# A minibinder against holo-[acyl-carrier-protein] synthase

The starting design is a helical minibinder of 63 residues that lays its first helix across holo-[acyl-carrier-protein] synthase from a Nitrospinota bacterium. Nothing here is measured: the structures and the binding outcomes are all computational predictions.

Target sequence: MIDFSATLAGGPAIRAGVDICSQYRIRHAAERHGERFIHQVFTEREIAYCSTQADPYPSYTARFAAKEAVMKLLGKGVWVIPFTNVEVGRGAEGRPFIILTGKAEELARELGIKSMDVTISHEKDGYAVAFVTALADPKKPSSGR

Starting design: SLDPPFDKYSSTDIDLAAIAIQIAADEGDPDAQQLGAHPPENEEENFDVIVENFPDVAKDYFQ

This is the structural model for those sequences.
């Protein structure tokens, strides 16, 4: 028998987060709160890109799912990490990548995260799923960093 | 542990509700401002606080 609960207590070398989000949930929130919802969640760069789409909501939903997945990976919620501190950028060939700032960056450094990757899948008029993985250094004593 | 019970409620439900409360705080709602100043420490507390203190938000976002 191998009990992996002790590995979590000693800090993981591999971390993961996953999220699935309905496009209609994001539309509902945006309809309810207007541009305030969009600016509360998405960075100016994300808004600039998503606004180029004929329908921006598939792109917004994919990014929301990715942000949620990162927050699960970091182990903190929206009251600690503002959603804008996790940005989804576009790399070569439109591949998504994660940018961490502010509280998200601070926590990632605390956890010893050295690399992070994301993959996203979505259906038209449906759901987006985001899966995030990270590699971290072996856990250090929490002696003040 | 900071992980919520995996079969109880989704992070999307809690986070959309929290975003709505953050917007309300920015608009001057004193109960929302108080929550933002003293936020819940974990996901189970988060759910309970929202249901008890922001029932209209919970109705909108909790299924």
């Amino acid at each position: 028998m191998i009990d992996f609960s002790a590995t979590l207590a000693g800090g993981p070398a591999i971390r993961a987060g996953v999220d699935i989000c309905s496009q209609y949930r994001i539309r509902h929130a945006a309809e309810r709160h207007g541009e305030r919802f969009i600016h509360q969640v998405f960075t100016e760069r994300e808004i600039a890109y998503c606004s180029t789409q004929a329908d921006p909501y598939p792109s917004y939903t994919a990014r929301f799912a990715a942000k949620e997945a990162v927050m699960k990976l970091l182990g903190k919620g929206v009251w600690v990490i503002p959603f804008t501190n996790v940005e989804v950028g576009r790399g070569a060939e439109g591949r998504p990548f994660i940018i961490l700032t502010g509280k998200a960056e601070e926590l990632a450094r605390e956890l010893g995260i050295k690399s992070m990757d994301v993959t996203i899948s979505h259906e038209k008029d449906g759901y987006a799923v985001a899966f995030v993985t990270a590699l971290a250094d072996p856990k250090k004593p929490s002696s003040g960093r | 542990s900071l992980d919520p019970p995996f079969d109880k409620y989704s992070s999307t439900d809690i986070d959309l509700a929290a975003i709505a409360i953050q917007i309300a705080a920015d608009e001057g709602d004193p109960d929302a401002q108080q929550l933002g100043a003293h936020p819940p420490e974990n996901e189970e507390e988060n759910f309970d606080v929202i249901v008890e203190n922001f029932p209209d938000v919970a109705k909108d976002y909790f299924q």

Binder Leu16, Ile19 and Ile23 line one face of helix 1 and cover a patch around target Phe37 and Phe64. Early in that helix, Ser11 and Asp13 make polar contacts, while Asp15 sits close to the like charge of target Glu68. Several binder side chains surround target Trp79, and binder Asp60 and Tyr61 reach from helix 4 to the target helix carrying His28 and His33.

Each mutant is compared with the working design, meaning the best so far, which is initially the starting sequence.

## Helix 1 and the pocket around target Trp79

For the mutant with Ala18 to Glu and Pro40 to Glu, predicted binding deteriorates. Glu18 touches target Val78 and hydrogen-bonds to target Trp79, but Glu40 gives up the proline's contact with that ring. Binder Ser11 also loses its hydrogen bond to target Asp19. Two carboxylates may be poor company for a largely nonpolar indole, though their effects cannot be separated.

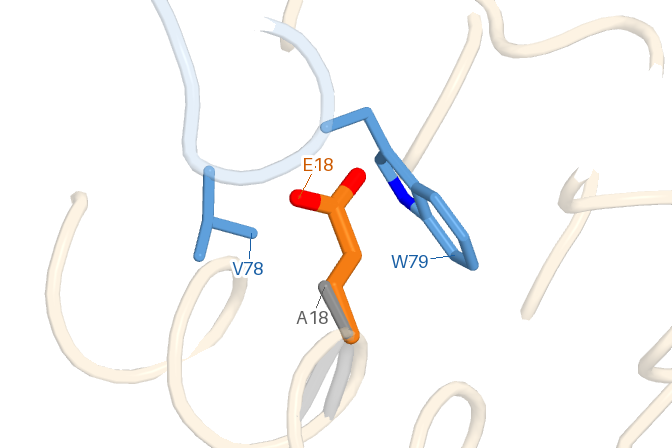
Ala18 to Glu beside target Val78 and Trp79, with the old side chain gray, the new one orange and target residues blue. These views use one predicted model apiece and draw its polar contacts as dashes; the text counts only contacts that most of the models share.

After Asp15 to Met and Gln22 to Lys, the binder is expected to bind much as before. Met15 removes the charge opposing target Glu68 and reaches target Met71. Lys22 trades a hydrogen bond with target Gln40 for one to the backbone of target Val78. The chemistry looks attractive but brings no net gain, and neither substitution is kept.

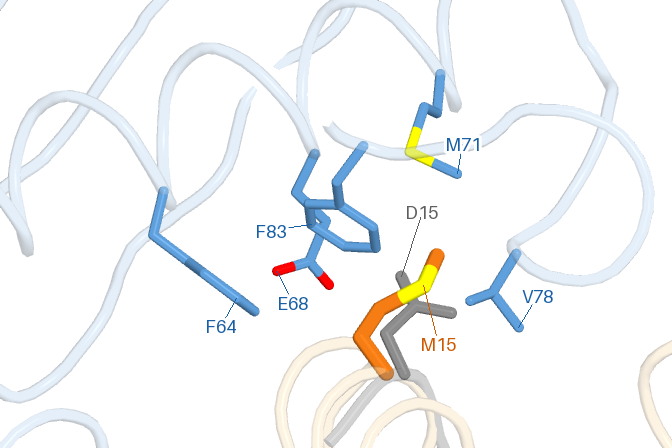
Asp15 to Met among target Phe64, Glu68, Met71, Val78 and Phe83.

Carrying Ile21 to Met and Ile23 to Leu, the binder is impaired in modelled binding. Met21 only grazes target Trp79, where the isoleucine rests against it, while Leu23 keeps the same target neighbours. Binder Ile19 loses touch with target Phe83. Both substitutions preserve hydrophobicity, so side-chain shape probably matters here.

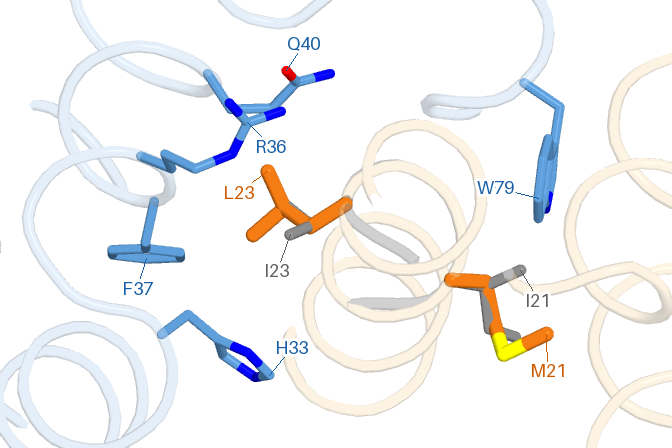
Ile23 to Leu and Ile21 to Met with target His33, Arg36, Phe37, Gln40 and Trp79.

Against the working design, the mutant with Asn46 to Leu and Val49 to Phe ranks about equally for predicted binding. Leu46 replaces a hydrogen bond to target Trp79 with nonpolar contact, and binder Ala18 and Ile21 slip off the ring. Position 49 has no lasting contact with the target in either form. The new packing may offset what is lost.

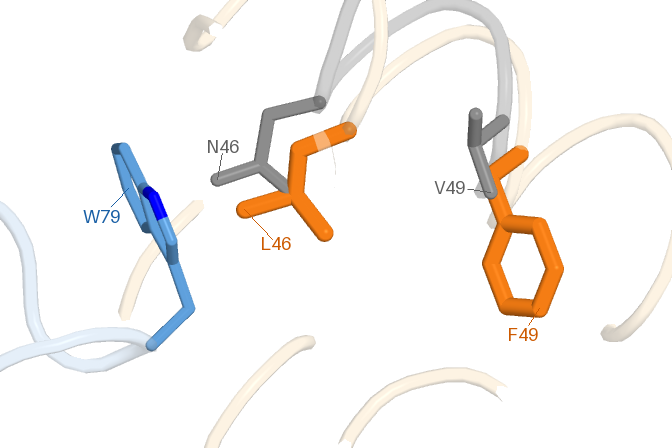
Asn46 to Leu and Val49 to Phe, shown with target Trp79.

With Gln22 to Glu and Glu27 to Tyr, computed binding persists essentially unchanged. Glu22 holds the hydrogen bond to target Gln40 but leaves target Trp79, as does binder Ile21. Tyr27 lies against target Arg36 and hydrogen-bonds to it, where the glutamate hardly reaches. A gain at one site plausibly balances a loss at the other.

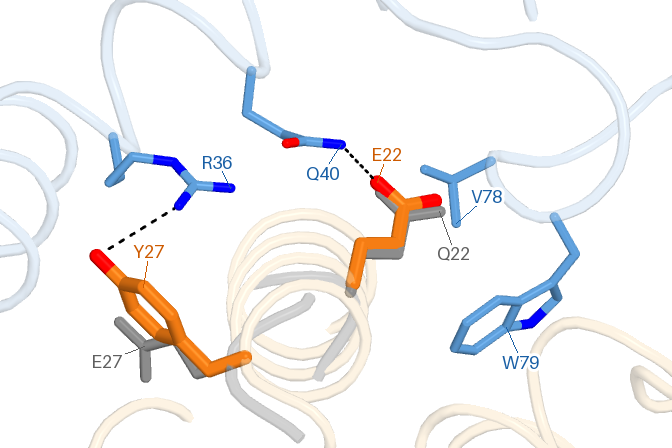
Gln22 to Glu and Glu27 to Tyr with target Arg36, Gln40, Val78 and Trp79.

After Ile21 to Glu and Leu35 to Tyr, the binder is predicted to bind far more loosely. Both original side chains give target Trp79 an aliphatic surface to lean on. The mutant cannot be placed reliably on the target, so it is only an inference that a charge, a bulky ring or both disrupt this pocket.

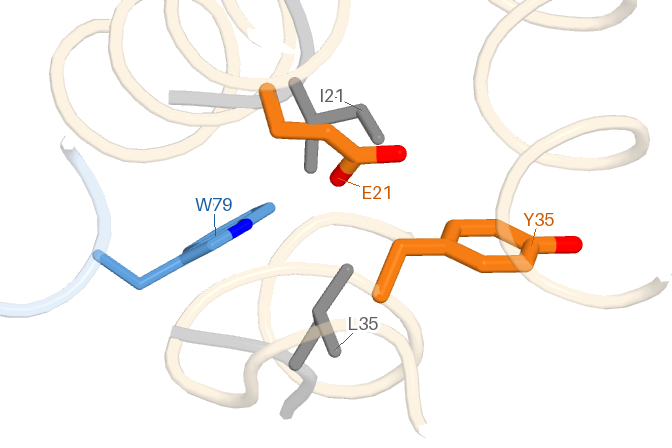
Ile21 to Glu and Leu35 to Tyr, shown with target Trp79.

## Helix 1 near target Phe64 and Glu68

Carrying Ser11 to Arg and Leu16 to Asp, the binder is severely impaired in predicted binding. In the working design, Ser11 hydrogen-bonds to target Asp19 and Lys72, and Leu16 nestles among target Arg25, Phe37 and Phe64. No dependable model of the new complex emerges. Burying a carboxylate against two phenylalanines would be costly, and arginine may not fit the serine's site.

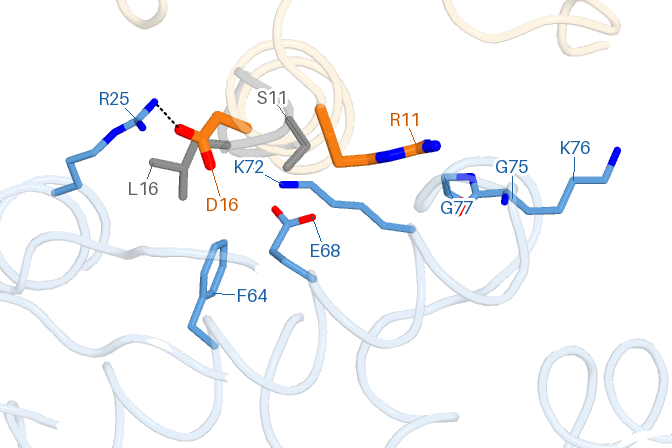
Ser11 to Arg and Leu16 to Asp with target residues including Arg25, Phe64, Glu68 and Lys72.

The mutant with Asp15 to Tyr and Ile23 to Lys ranks far below the working design for computed binding. Its position on the target is also uncertain, leaving no new contacts to read. Tyrosine may crowd the space beside target Glu68, Val78 and Phe83, while lysine would bring a positive charge toward target Arg36.

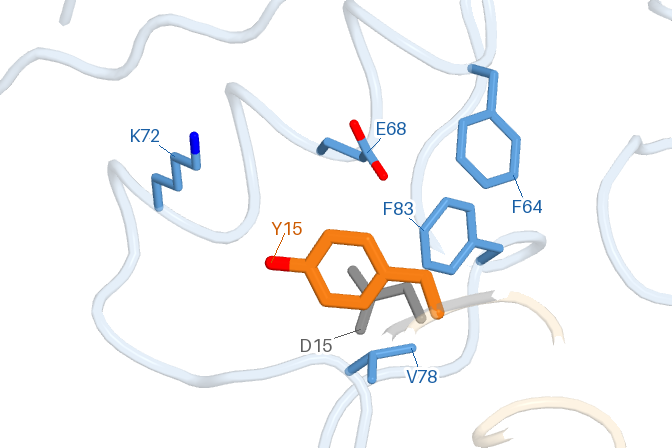
Asp15 to Tyr with target Phe64, Glu68, Lys72, Val78 and Phe83.

For Thr12 to Asp with Gln22 to Ile, predicted binding stays about level. Where threonine makes only glancing contacts, Asp12 settles against target Cys21 and Phe64, but near the negative charges of target Asp19 and Glu68. Ile22 stays on target Trp79 and gives up the hydrogen bond to target Gln40. The bond from binder Ser11 to target Asp19 disappears too, so its loss need not be decisive.

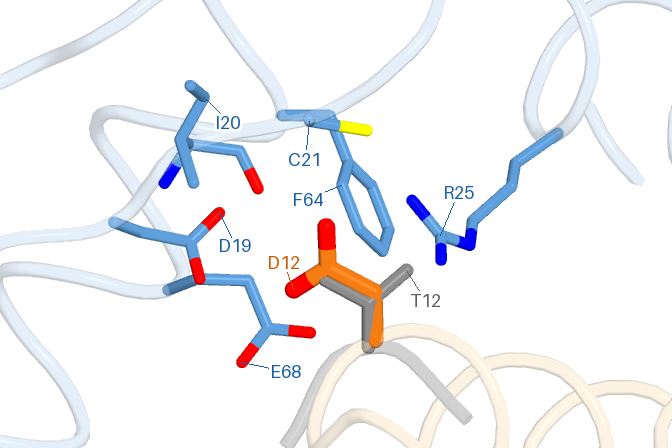
Thr12 to Asp among target Asp19, Ile20, Cys21, Arg25, Phe64 and Glu68.

## The flanking helices and both ends of helix 1

After Glu27 to Asp and Leu35 to Asp, the binder is expected to bind much more weakly. Asp27 gains a salt bridge with target Arg36, but Asp35 loses the leucine's contact with target Trp79, and binder Gln22 and Pro40 come off the ring as well. This suggests that Leu35 helps organize the pocket, a role that a peripheral ion pair cannot replace.

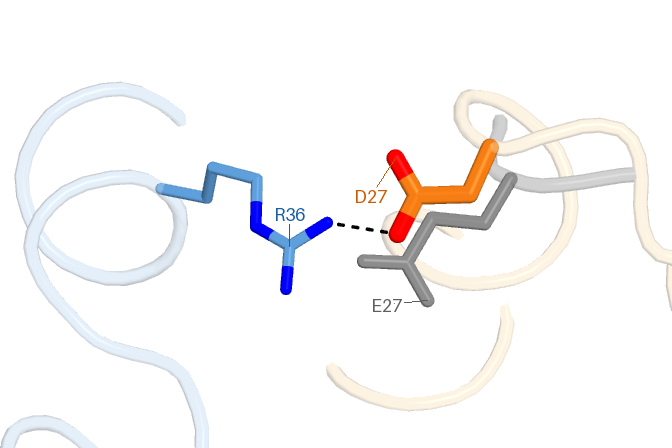
Glu27 to Asp beside target Arg36.

Carrying Leu2 to Ser and Tyr61 to Ser, the binder is greatly impaired in modelled binding. Position 2 has no stable target contact before or after. Tyr61 lies on target His28 and Ala29 and hydrogen-bonds to target His33, whereas Ser61 offers only a backbone hydrogen bond to target Arg25. Losing the tyrosine is the likelier cause, although it is not tested alone.

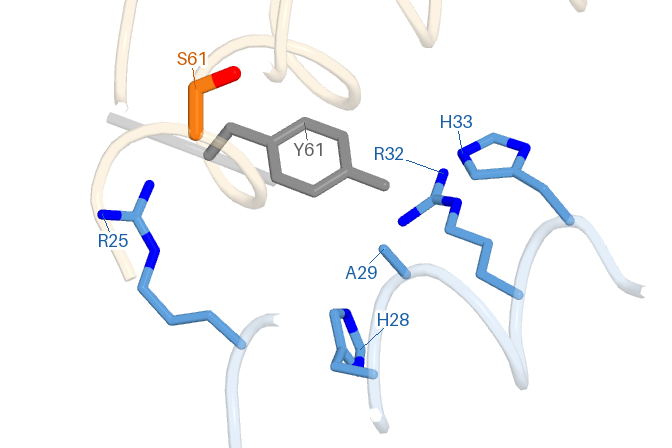
Tyr61 to Ser with target Arg25, His28, Ala29, Arg32 and His33.

Set against the working design, the mutant with Leu2 to Pro and Thr12 to Ser ranks about equally for predicted binding. Pro2, like the leucine, finds no regular partner on the target. Ser12 turns the threonine's light touch into a hydrogen bond with target Asp19, which apparently adds little, perhaps because water competes for these groups.

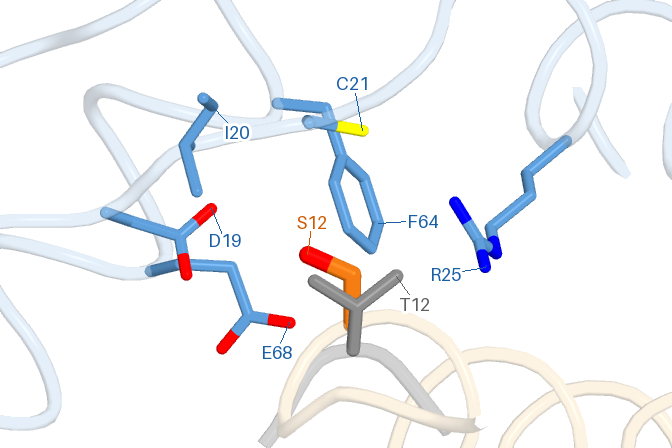
Thr12 to Ser among target Asp19, Ile20, Cys21, Arg25, Phe64 and Glu68.

With Ser11 to Asn and Ile23 to Lys, computed binding deteriorates. Asn11 loses both of the serine's hydrogen bonds and merely brushes target Glu68. Lys23 retains contact with target Gln40 but abandons target His33, Arg36 and Phe37. Either loss could account for the decline.

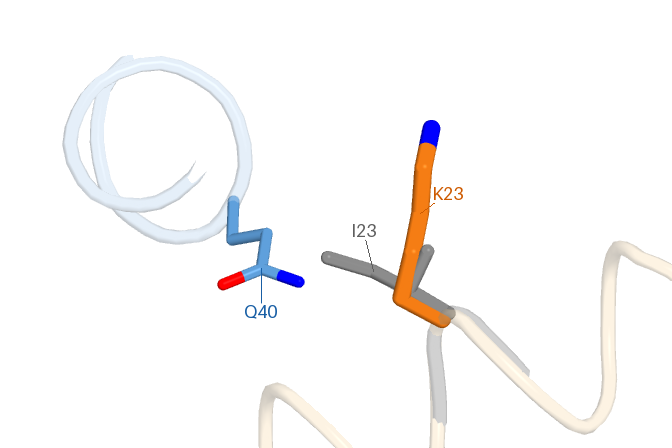
Ile23 to Lys beside target Gln40, with the old binder superimposed on the new pose.

## Around target Trp79 and Gln40

After Pro39 to Ala and Pro40 to Ile, the binder is predicted to bind about as before. Both new side chains take over the prolines' contact with target Trp79, and binder Glu43 gains a salt bridge to target Lys76. This loop seems to accept other nonpolar residues in place of proline.

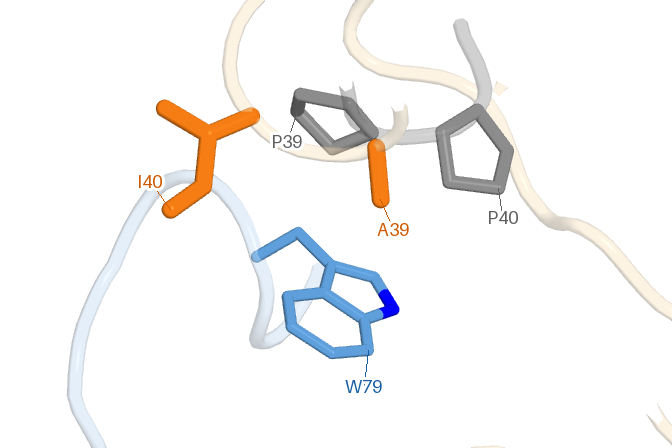
Pro39 to Ala and Pro40 to Ile beside target Trp79.

Carrying Ile23 to Thr and Leu35 to Lys, the binder is markedly impaired in predicted binding. The smaller Thr23 keeps only target Arg36 from the isoleucine's neighbours, and Lys35 fails to hold target Trp79. Tyrosine, aspartate and lysine at binder position 35 each accompany a large drop, which points to the leucine, although each comes with a second substitution.

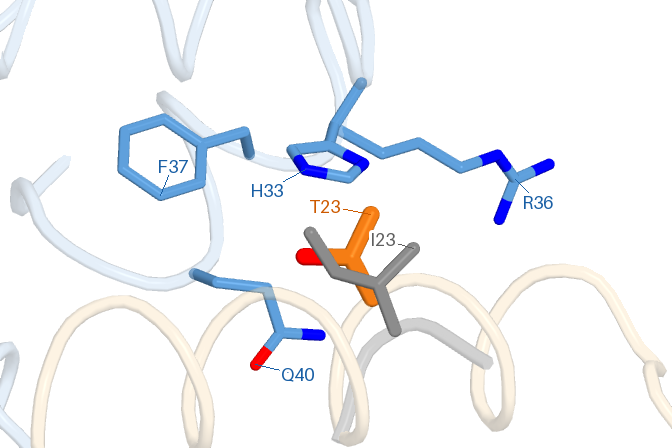
Ile23 to Thr with target His33, Arg36, Phe37 and Gln40.

Compared with the working design, the mutant with Ile21 to Val and Gly36 to Ala ranks higher for predicted binding. Val21 still rests on target Trp79, and Ala36, like the glycine, scarcely reaches it. Binder Ala18 picks up target Val78, while binder Pro40 leaves the tryptophan. These contacts do not explain the gain; alanine may stabilize helix 2, or valine may fit more comfortably. Both substitutions are carried into the working design.

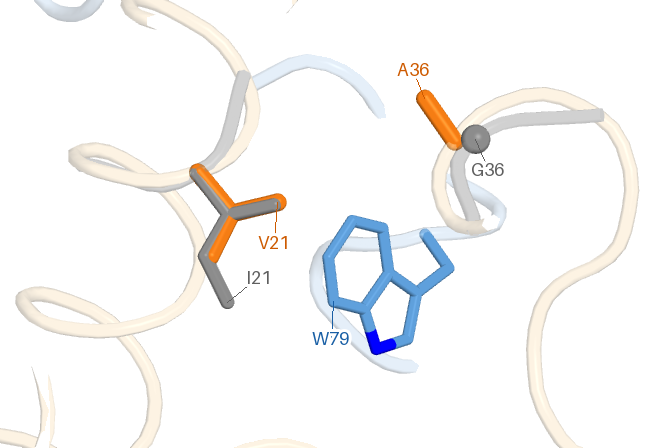
Ile21 to Val and Gly36 to Ala, shown with target Trp79.

## Along the target helix from Arg25 to His33

For the mutant with Asp13 to Thr and Gln22 to Ile, predicted binding improves. Thr13 stays against target Arg25, with a hydrogen bond replacing the salt bridge. Ile22 remains on target Trp79 but sheds hydrogen bonds to target Gln40 and the Val78 backbone. Binder Thr12 now contacts target Cys21 and Phe64 and hydrogen-bonds to the backbone of target Ile20, so the start of helix 1 may seat better. Ile22 also appears in an earlier neutral mutant, but with a different partner and background, so Thr13 cannot take sole credit. Both substitutions join the working design.

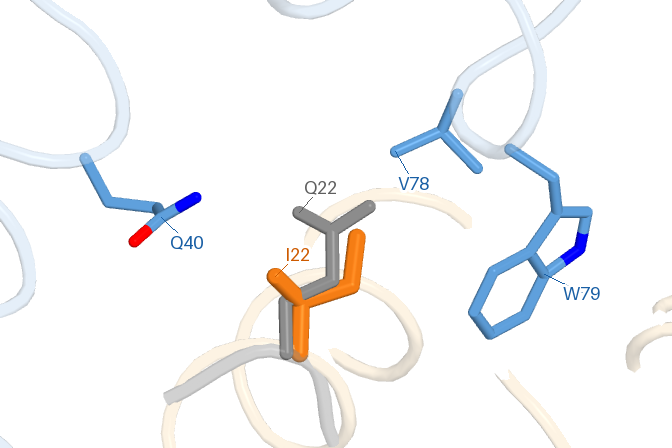
Gln22 to Ile with target Gln40, Val78 and Trp79.

After Asp15 to Glu and Leu16 to Val, the binder is expected to bind far more loosely. Glu15 adds contact with target Phe83 and a hydrogen bond to the backbone of target Val78, but still faces target Glu68. Val16 reaches only target Phe64, where leucine also meets target Arg25, Ile26 and Phe37. The shorter side chain probably leaves the centre of the interface underfilled.

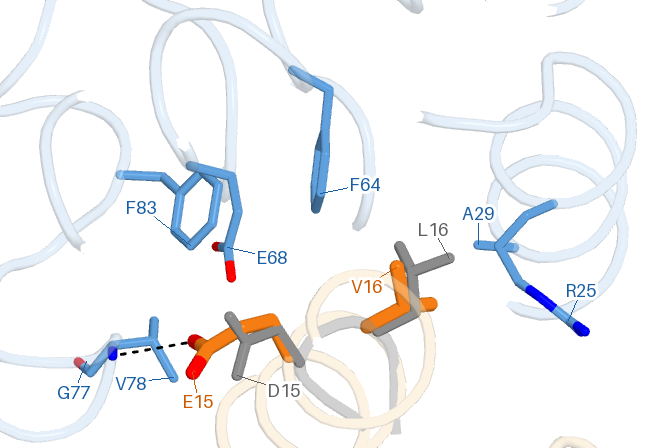
Asp15 to Glu and Leu16 to Val with target residues including Arg25, Phe64, Glu68, Val78 and Phe83.

Carrying Asn46 to Leu and Tyr61 to Phe, the binder is severely impaired in modelled binding. Both positions keep their packing but lose a hydrogen bond, to target Trp79 and His33 respectively. Binder Ser11 also lets go of target Lys72, and binder Thr12 of target Ile20 and Cys21. Since Leu46 is tolerated in an earlier mutant, suspicion falls on the missing tyrosine hydroxyl, though Asn46 may matter more in this background.

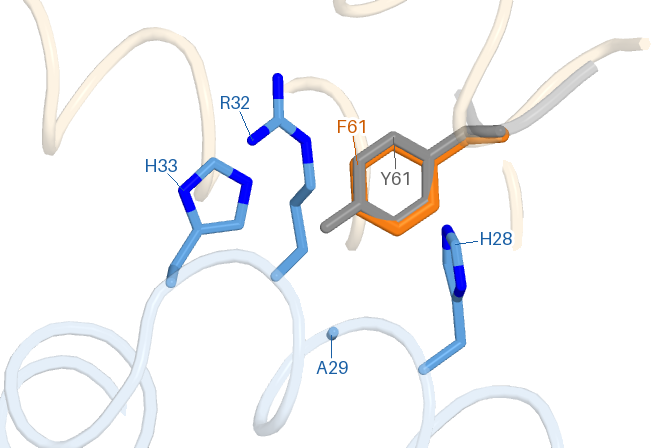
Tyr61 to Phe with target His28, Ala29, Arg32 and His33.

## The whole interface

The best design overall carries Asp13 to Thr, Ile21 to Val, Gln22 to Ile and Gly36 to Ala. It ranks far above the start for predicted binding, and its interface is modelled with confidence.

Final design: SLDPPFDKYSSTTIDLAAIAVIIAADEGDPDAQQLAAHPPENEEENFDVIVENFPDVAKDYFQ

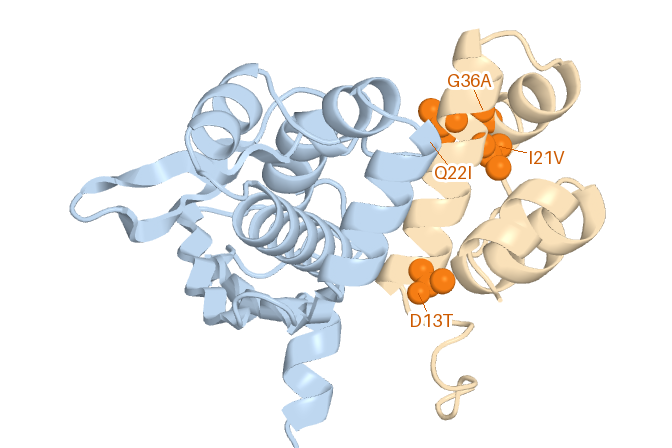
The final complex, with the target pale blue, the binder pale orange and side chains that differ from the start as orange spheres.

The predictions favor a binder with a full hydrophobic ridge on helix 1: Leu16, Ile19 and Ile23 over the patch around target Phe37 and Phe64. Every mutant that alters position 16 or 23 fares worse, even with conservative replacements, while the case for Ile19 rests on contacts alone. Because substitutions come in pairs, all such assignments to single positions are inferences.

Around target Trp79, they favor a mostly aliphatic pocket of binder Ala18, Val21, Ile22, Leu35 and Pro39, with Ala36 alongside and Asn46 supplying a hydrogen bond. Binder position 22 is permissive, and the loop prolines can give way to other nonpolar residues.

At the edges, the preferred binder side chains are small and polar at Ser11, Thr12 and Thr13, facing target Asp19, Lys72 and Arg25, while Tyr61 offers a ring to target His28 and Ala29 and a hydroxyl to target His33. Removing the like-charge pairing of binder Asp15 with target Glu68 shows no predicted benefit in the mutants tried.

The predictions argue against acidic residues at binder positions 18, 21 and 40, shorter or charged side chains at 16 and 23, larger ones at 11, and replacing Leu35 or Tyr61. Above all, they favor keeping the nonpolar fit intact over adding a salt bridge or hydrogen bond at its expense.